Scientist: The target is a PRC-barrel domain protein from Solirubrobacter.

Target sequence: MRKRWSRWSVLGQQVSDGTGVPIGEVVDTYPFDGGDVEMVIVRLDRTFGGKRMLAVEDLWIDGFSLRTPFARWQVEDSPALTDGRHSAEDPYRARSHWRFEEPATALYAAA

Starting minibinder: MTLEEVEQGVREASREAGRRSREMRSEEEAEALVRELFGEQERELDESAGDLTPEELKLARAIIDILKHWSLNKVDFQFD

Computed backbone of the complex, before any changes:
Amino acid sequence: MRKRWSRWSVLGQQVSDGTGVPIGEVVDTYPFDGGDVEMVIVRLDRTFGGKRMLAVEDLWIDGFSLRTPFARWQVEDSPALTDGRHSAEDPYRARSHWRFEEPATALYAAA
Amino acid sequence: MTLEEVEQGVREASREAGRRSREMRSEEEAEALVRELFGEQERELDESAGDLTPEELKLARAIIDILKHWSLNKVDFQFD
Repeated sequence: MRKRWSRWSVLGQQVSDGTGVPIGEVVDTYPFDGGDVEMVIVRLDRTFGGKRMLAVEDLWIDGFSLRTPFARWQVEDSPALTDGRHSAEDPYRARSHWRFEEPATALYAAA
Repeated sequence: MTLEEVEQGVREASREAGRRSREMRSEEEAEALVRELFGEQERELDESAGDLTPEELKLARAIIDILKHWSLNKVDFQFD
């Protein structure tokens, strides 16, 4: 199935891991100037509301929320957005991080 | 078969799906591969279900579903 995500369909959505552990809320999208969404910017529920980027290929819609295969700690450990807004380095850094990351399922969170 | 062994097998299937799907020329081919690999994991789990508690079995099915969705989603974006 071909998917094209729009900013309107993802802003404000809750993000959880695959088992429903809450991670944060989508507060912005990339590209910043519009068009089809490539990444979402998630404000974490923890970590003082820090922001992280996730690629849409690493997300799926599950009812009224988005799910990722990555555990909350993995998302929290991913590169934070650079100070201020709209840094061109942020999406590059995030994609480089996620390229080699493997999901730690809920079993790893229990350990 | 333990829950840890199920998770390891599913992770191996996910890695195999990623390696082989990148060589496919069509979304249909890649999707069929993913469904075949995870279908094998589902059947293995069904055959070993008696070795797991009900809670462990629920989690094992969730892990398979999570990694299958992820693999299919990546295929979808690969051909987009």

Colleague: Every structure and binding effect we discuss is computed, not measured.

Scientist: Binder L3, in helix 1, rests on target L107, and H69, in helix 3, on target W60. Is L3P+H69F likely to reinforce the interaction?

Colleague: No, it likely undermines it. No reliable bound arrangement emerges. Proline may disturb the helix, though either change could be responsible.

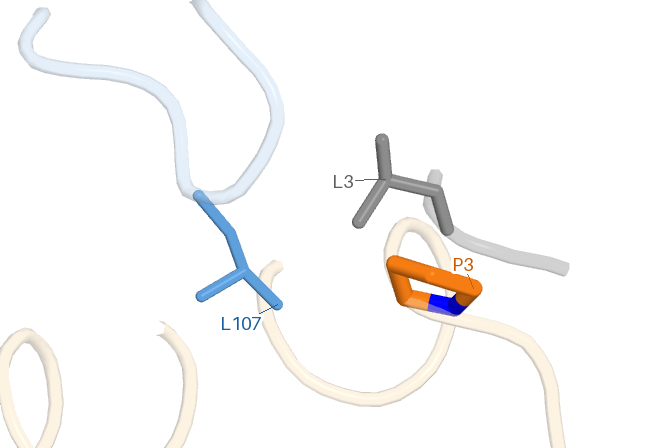
L3P beside target L107, with the old side chain gray, the new one orange and target residues blue. Each close-up shows one of several predicted models, with close polar atoms joined by dashes; the text counts only contacts that most of the models share.

Scientist: Binder R15 in helix 1 forms a salt bridge with target E102. In helix 3, L59 touches target L107, and I63 touches target T105 and L107. Would R15K+L59F+I63S bind better or worse than the start?

Colleague: Worse, by prediction. Lysine keeps the bridge and phenylalanine keeps L107, but serine reaches only T105, and binder W70 loses target F70. Small, polar serine probably gives up useful nonpolar contact.

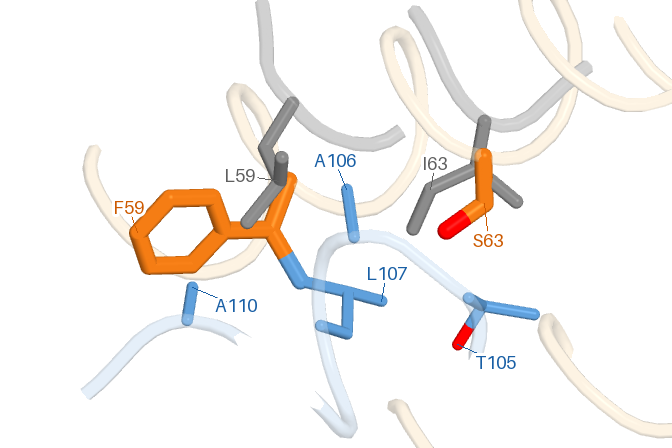
L59F and I63S with target T105, A106, L107 and A110.

Scientist: Binder L3 meets target L107, D76 in helix 3 meets target M1 and R2, and terminal D80 grazes target R2, K3 and R4. Does L3T+D76I+D80N improve or worsen binding?

Colleague: It is predicted to worsen it. T3 has no lasting contact, I76 only brushes target K3, and N80 hydrogen-bonds to the target's M1 backbone as binder E27 lets go of it. Removing two negative charges beside this basic stretch may hurt.

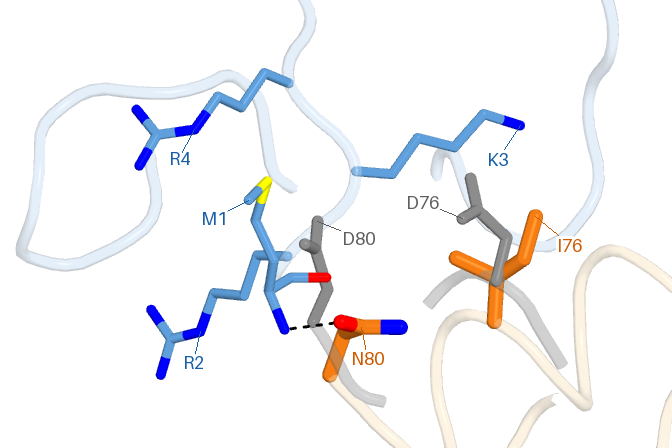
D80N and D76I with target M1, R2, K3 and R4.

Scientist: In helix 1, binder E7 hydrogen-bonds to target T105, and R11 to target Y108 and the P103 backbone; both lean on Y108. Binder H69 touches target W60. Good or bad for binding: E7N+R11L+H69N?

Colleague: Good, in the prediction, so this becomes the best design so far. N7 touches T105, L11 grazes P103, and N69 stays against W60. Those lost hydrogen bonds don't explain a gain, but new contacts in helix 3 might: binder W70 with target D58, and binder K74 with target E57.

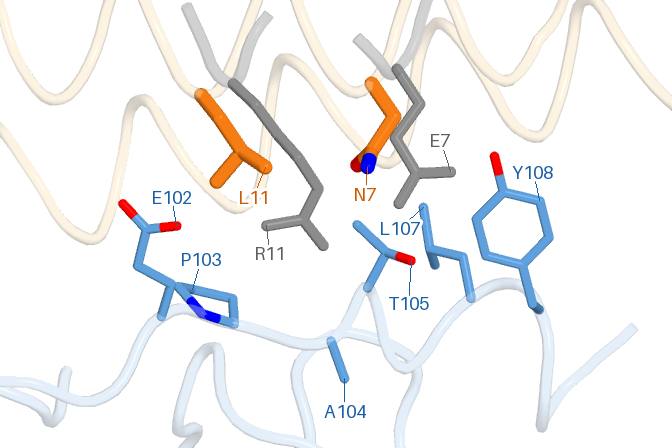
E7N and R11L near target P103, T105 and Y108.

Scientist: Binder E27, in helix 2, now has no regular partner, while L67, in helix 3, lies against target P103. What's the likely effect of E27R+L67I?

Colleague: Likely a loss in binding. R27 finds no partner and I67 keeps P103, but both newly gained helix 3 contacts disappear. Isoleucine branches close to the backbone and may nudge that helix.

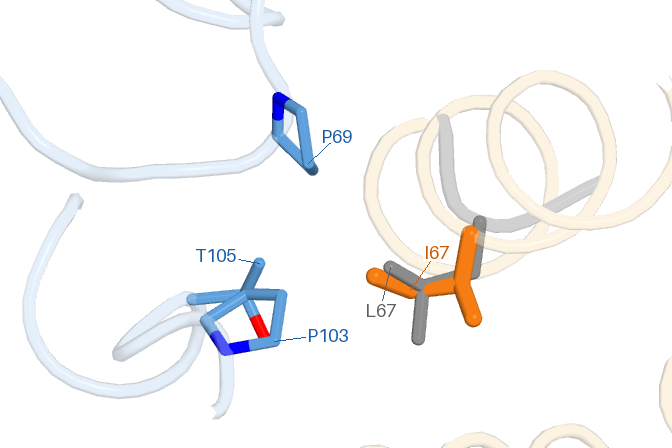
L67I with target P69, P103 and T105.

Scientist: Binder L11 grazes target P103, N69 touches target W60, and D76 brushes target M1, R2 and K3. Does L11A+N69H+D76E make the binder less effective?

Colleague: Yes, it is expected to be less effective. E76 gains a salt bridge with K3 and H69 keeps W60, but A11 loses touch and binder W70 no longer lies against target D58. An exposed salt bridge may be too little compensation.

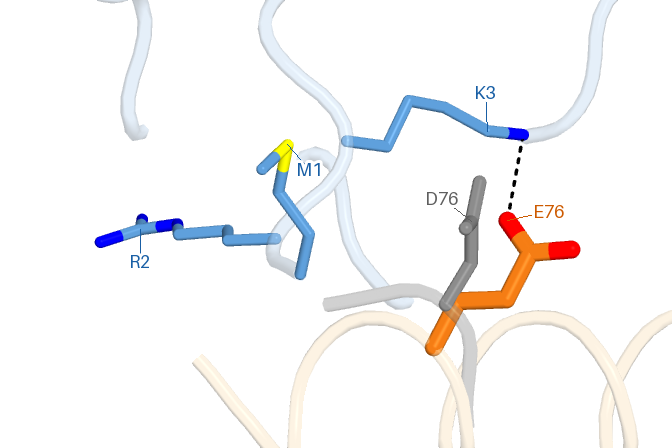
D76E with target M1, R2 and K3.

Scientist: Binder L59 skims target A111, and L67 touches target P103. Binder W70 hydrogen-bonds to target D58 and nestles among D58, P69, F70 and P103. Is L59F+L67M+W70H likely to reinforce the interaction?

Colleague: No, it likely undermines it severely, leaving no dependable pose. Histidine's smaller ring probably cannot cover what tryptophan does, though the other changes may contribute.

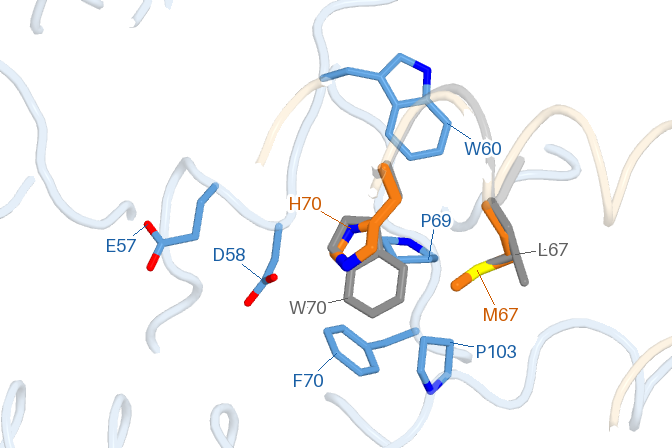
W70H and L67M with target D58, P69, F70 and P103.

Scientist: Binder L3 now lacks a steady partner. In helix 3, N73 hydrogen-bonds to the backbone of target V56, E57 and L59, and K74 touches target E57. Would L3F+N73Y+K74M bind better or worse than the best design so far?

Colleague: Far worse, by prediction, with no trustworthy placement. Asparagine's compact amide can both donate and accept backbone hydrogen bonds, which bulky tyrosine probably cannot reproduce here. Methionine also removes a positive charge beside E57.

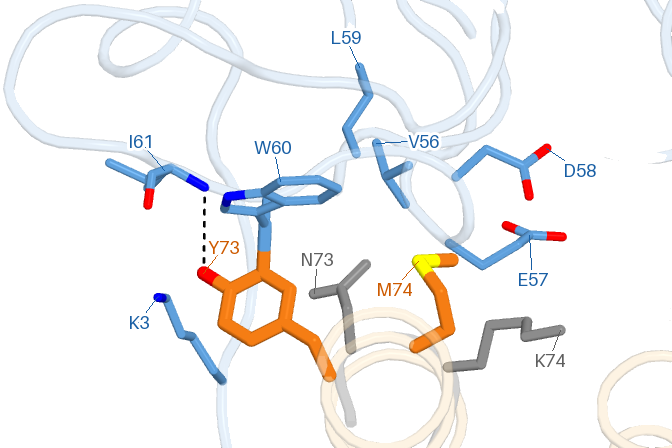
N73Y and K74M with target V56, E57, L59 and W60.

Scientist: Binder L11 brushes target P103, R15 pairs with target E102, and F77, late in helix 3, contacts target W5, V56 and E57. Does L11R+R15Q+F77L improve or worsen binding?

Colleague: It is predicted to improve it, and all three changes carry forward. R11 takes over the E102 salt bridge, Q15 has no stable contact, and L77 meets target R2, V56 and E57. Binder W70 switches its hydrogen bond from target D58 to the E57 backbone, while binder I63 gains target T105 and L67 loses P103. A smaller residue at 77 may let the helix settle differently, but no change is isolated.

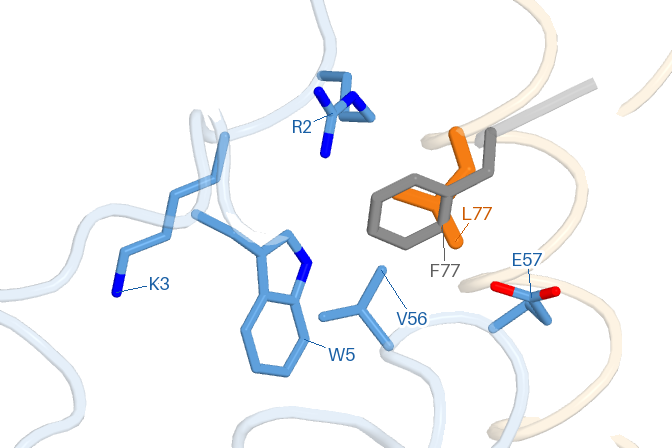
F77L with target R2, W5, V56 and E57.

Scientist: In helix 3, binder I66 touches target G18, W60 and P69. Binder W70 bonds to the target's E57 backbone and contacts D58, W60, P69 and P103, while L77 meets target R2, V56 and E57. Good or bad for binding: I66V+W70G+L77F?

Colleague: Very bad, as modelled, with no convincing complex. Glycine removes the whole ring and favors helices poorly, while valine trims the neighboring contact. Together they probably hollow out the interface.

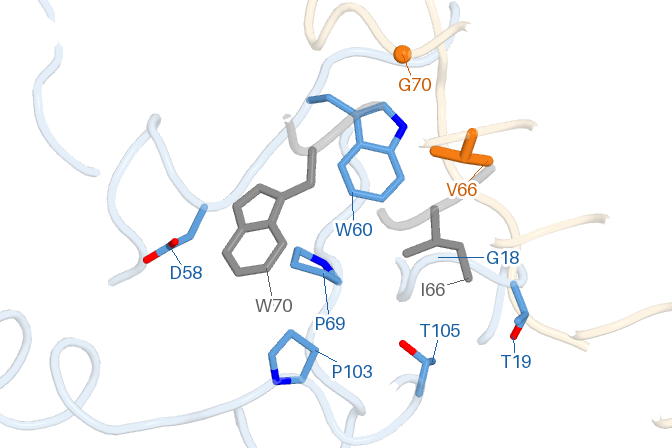
I66V and W70G, overlaid on the earlier design's pose, with target G18, D58, W60, P69 and P103.

Scientist: Binder N7 lightly contacts target A106, Y108 and A109, and N69 rests on target W60. What's the likely effect of N7E+N69I?

Colleague: Likely a loss in binding. E7 hydrogen-bonds to target T105 and the A106 backbone, and I69 keeps W60. Binder W70 regains its hydrogen bond to target D58, but loses the E57 bond and its close fit against D58 and W60. Isoleucine may unsettle the neighboring tryptophan.

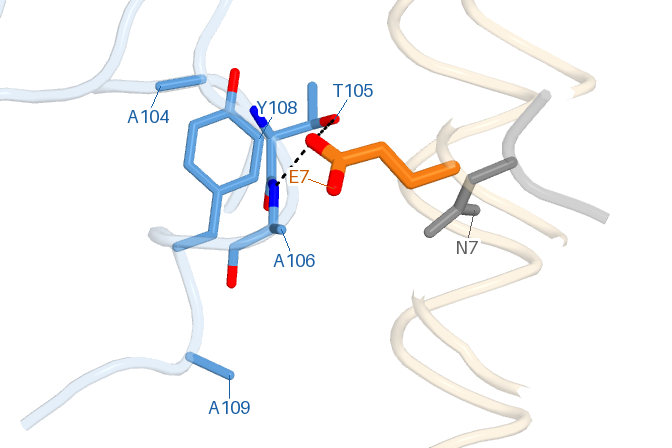
N7E with target T105, A106, Y108 and A109.

Scientist: Binder N7 still skims target A106, Y108 and A109, W70 spans target E57, D58, W60, P69 and P103, and D76 has no consistent contact. Does N7E+W70G+D76E make the binder less effective?

Colleague: Yes, far less effective in the prediction, with no credible pose. Both glutamates have appeared in variants that keep a pose, so losing tryptophan is the likeliest cause.

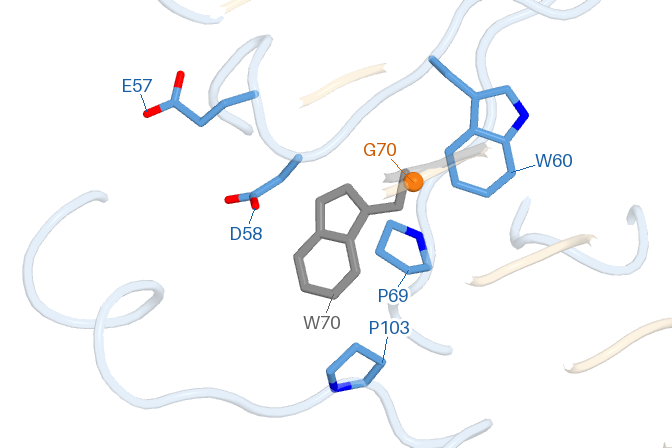
W70G, overlaid on the earlier design's pose, with target E57, D58, W60, P69 and P103.

Scientist: Binder N7 has those same light contacts, and binder L59 has no settled partner. Is N7E+L59Q likely to reinforce the interaction?

Colleague: Yes, it likely does, and both changes are kept. E7 hydrogen-bonds to target T105. Q59 bonds to the target's Y108 backbone and lies against Y108 and A109. Binder R11 adds a bond to the target's P103 backbone, W70 adds one to D58, and I66 reaches Y108. Glutamine's amide may secure this target loop as leucine cannot. Since N7E fares worse alongside N69I, its companion change seems to matter.

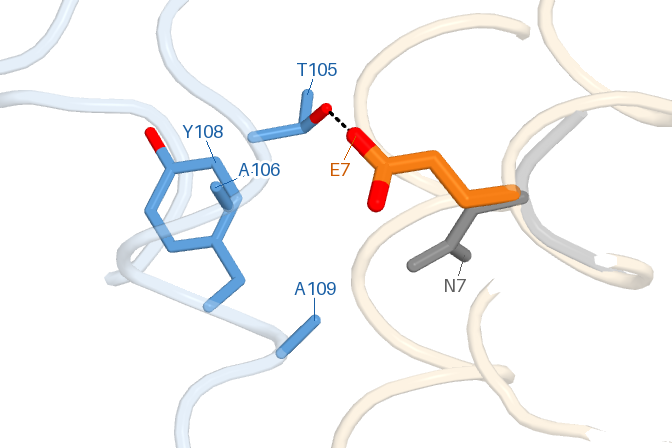
N7E with target T105, A106, Y108 and A109.

Scientist: Binder L67 now makes no sustained contact, and L77 touches target W5, V56 and E57. Would L67F+L77V bind better or worse than the best design so far?

Colleague: Better, by prediction, so both carry forward. F67 reaches target P103, T105 and Y108, while V77 keeps V56 and E57. The broad aromatic ring plausibly fills space that leucine leaves open, though valine may share the credit.

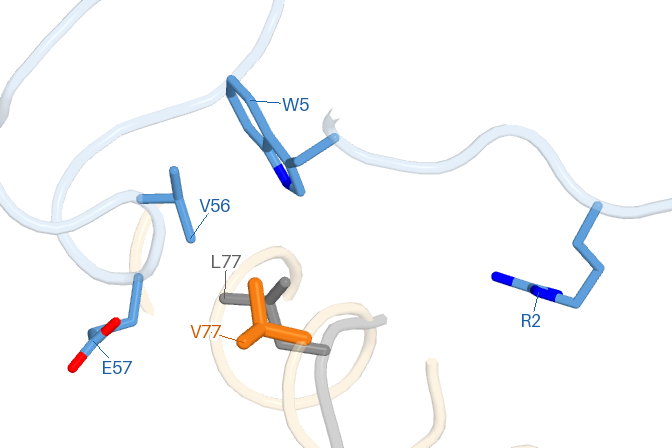
L77V with target R2, W5, V56 and E57.

Scientist: Binder E7 hydrogen-bonds to target T105, I63 touches target T105 and Y108, and D80 grazes target K3 and R4. Does E7R+I63M+D80E improve or worsen binding?

Colleague: It is predicted to worsen it, and the binder shifts. R7 bonds to the target's L107 backbone, M63 meets A106 and L107, and E80 bonds to the R4 and W5 backbone. Meanwhile binder R11 loses target P103, I66 loses Y108, and F67 loses T105. The longer side chains seem to gain contacts at the expense of the existing fit.

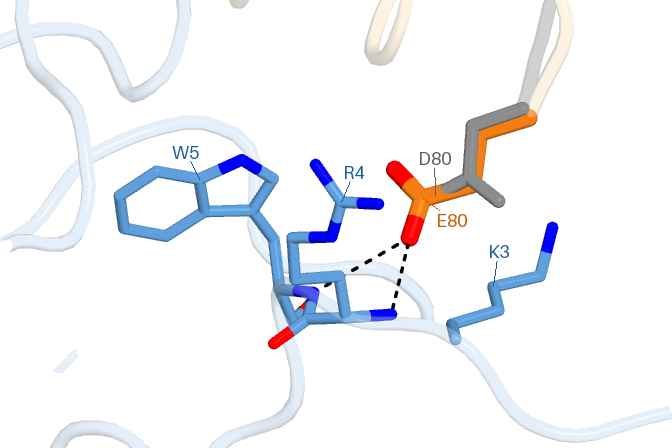
D80E with target K3, R4 and W5.

Scientist: Binder E7 bonds to target T105, E55 in helix 3 has no regular contact, and I66 sits among target G18, W60, P69 and Y108. Good or bad for binding: E7D+E55D+I66F?

Colleague: Very bad, as computed, with no reliable pose. Phenylalanine may crowd that enclosed site, and aspartate is both shorter and less helix-friendly than glutamate.

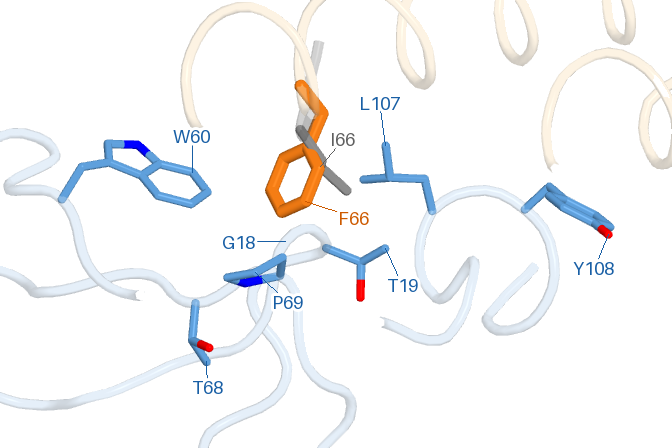
I66F with target G18, W60, P69 and Y108.

Scientist: Binder I66 occupies that same site. Binder W70 hydrogen-bonds to target D58 and the E57 backbone, and contacts D58, W60, P69, F70 and P103. What's the likely effect of I66L+W70N?

Colleague: Likely a large loss in binding, again without a dependable pose. Asparagine can hydrogen-bond but probably cannot replace tryptophan's broad surface. Leucine's own effect remains unknown.

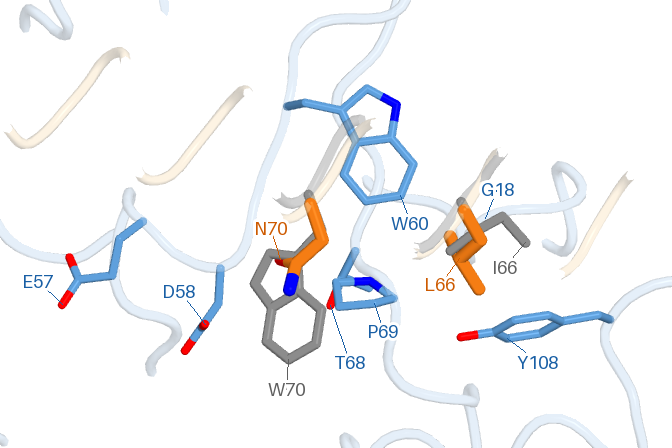
W70N and I66L, overlaid on the earlier design's pose, with target G18, D58, W60, P69 and Y108.

Scientist: Which design comes out best overall?

Colleague: The one from the L67F+L77V step, predicted to bind far better than the start, with a confidently modelled interface. Its net changes are R15Q+L59Q+L67F+H69N+F77V.

Final sequence: MTLEEVEQGVREASQEAGRRSREMRSEEEAEALVRELFGEQERELDESAGDLTPEELKQARAIIDIFKNWSLNKVDVQFD

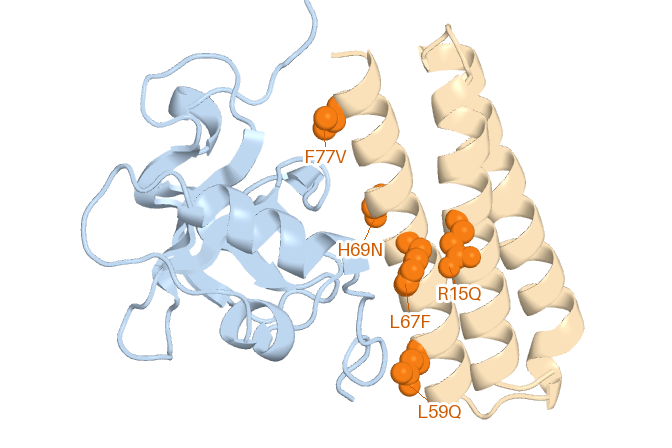
The final complex, target pale blue and binder pale orange, with side chains that differ from the start as orange spheres.

Scientist: What does this target want from a binder?

Colleague: The predictions favor an interface carried by helix 3. At its center, binder W70 offers a large ring and hydrogen bonding to the target's E57 and D58 region. Binder I63, I66 and F67 supply nonpolar surface against target P69, P103, T105 and Y108, and compact N69 rests on target W60. Amides suit exposed backbone: binder N73 bonds to target V56 and L59, and Q59, in the final model, to target T105. Binder K74 and small, nonpolar V77 lie against target E57. From helix 1, E7 hydrogen-bonds to target T105, and positively charged R11 pairs with target E102.

The predictions argue against shrinking W70, replacing I63 or I66, putting a bulky ring at 73, or adding peripheral bonds at the expense of central contacts. Because the changes come in groups, each preference remains an inference.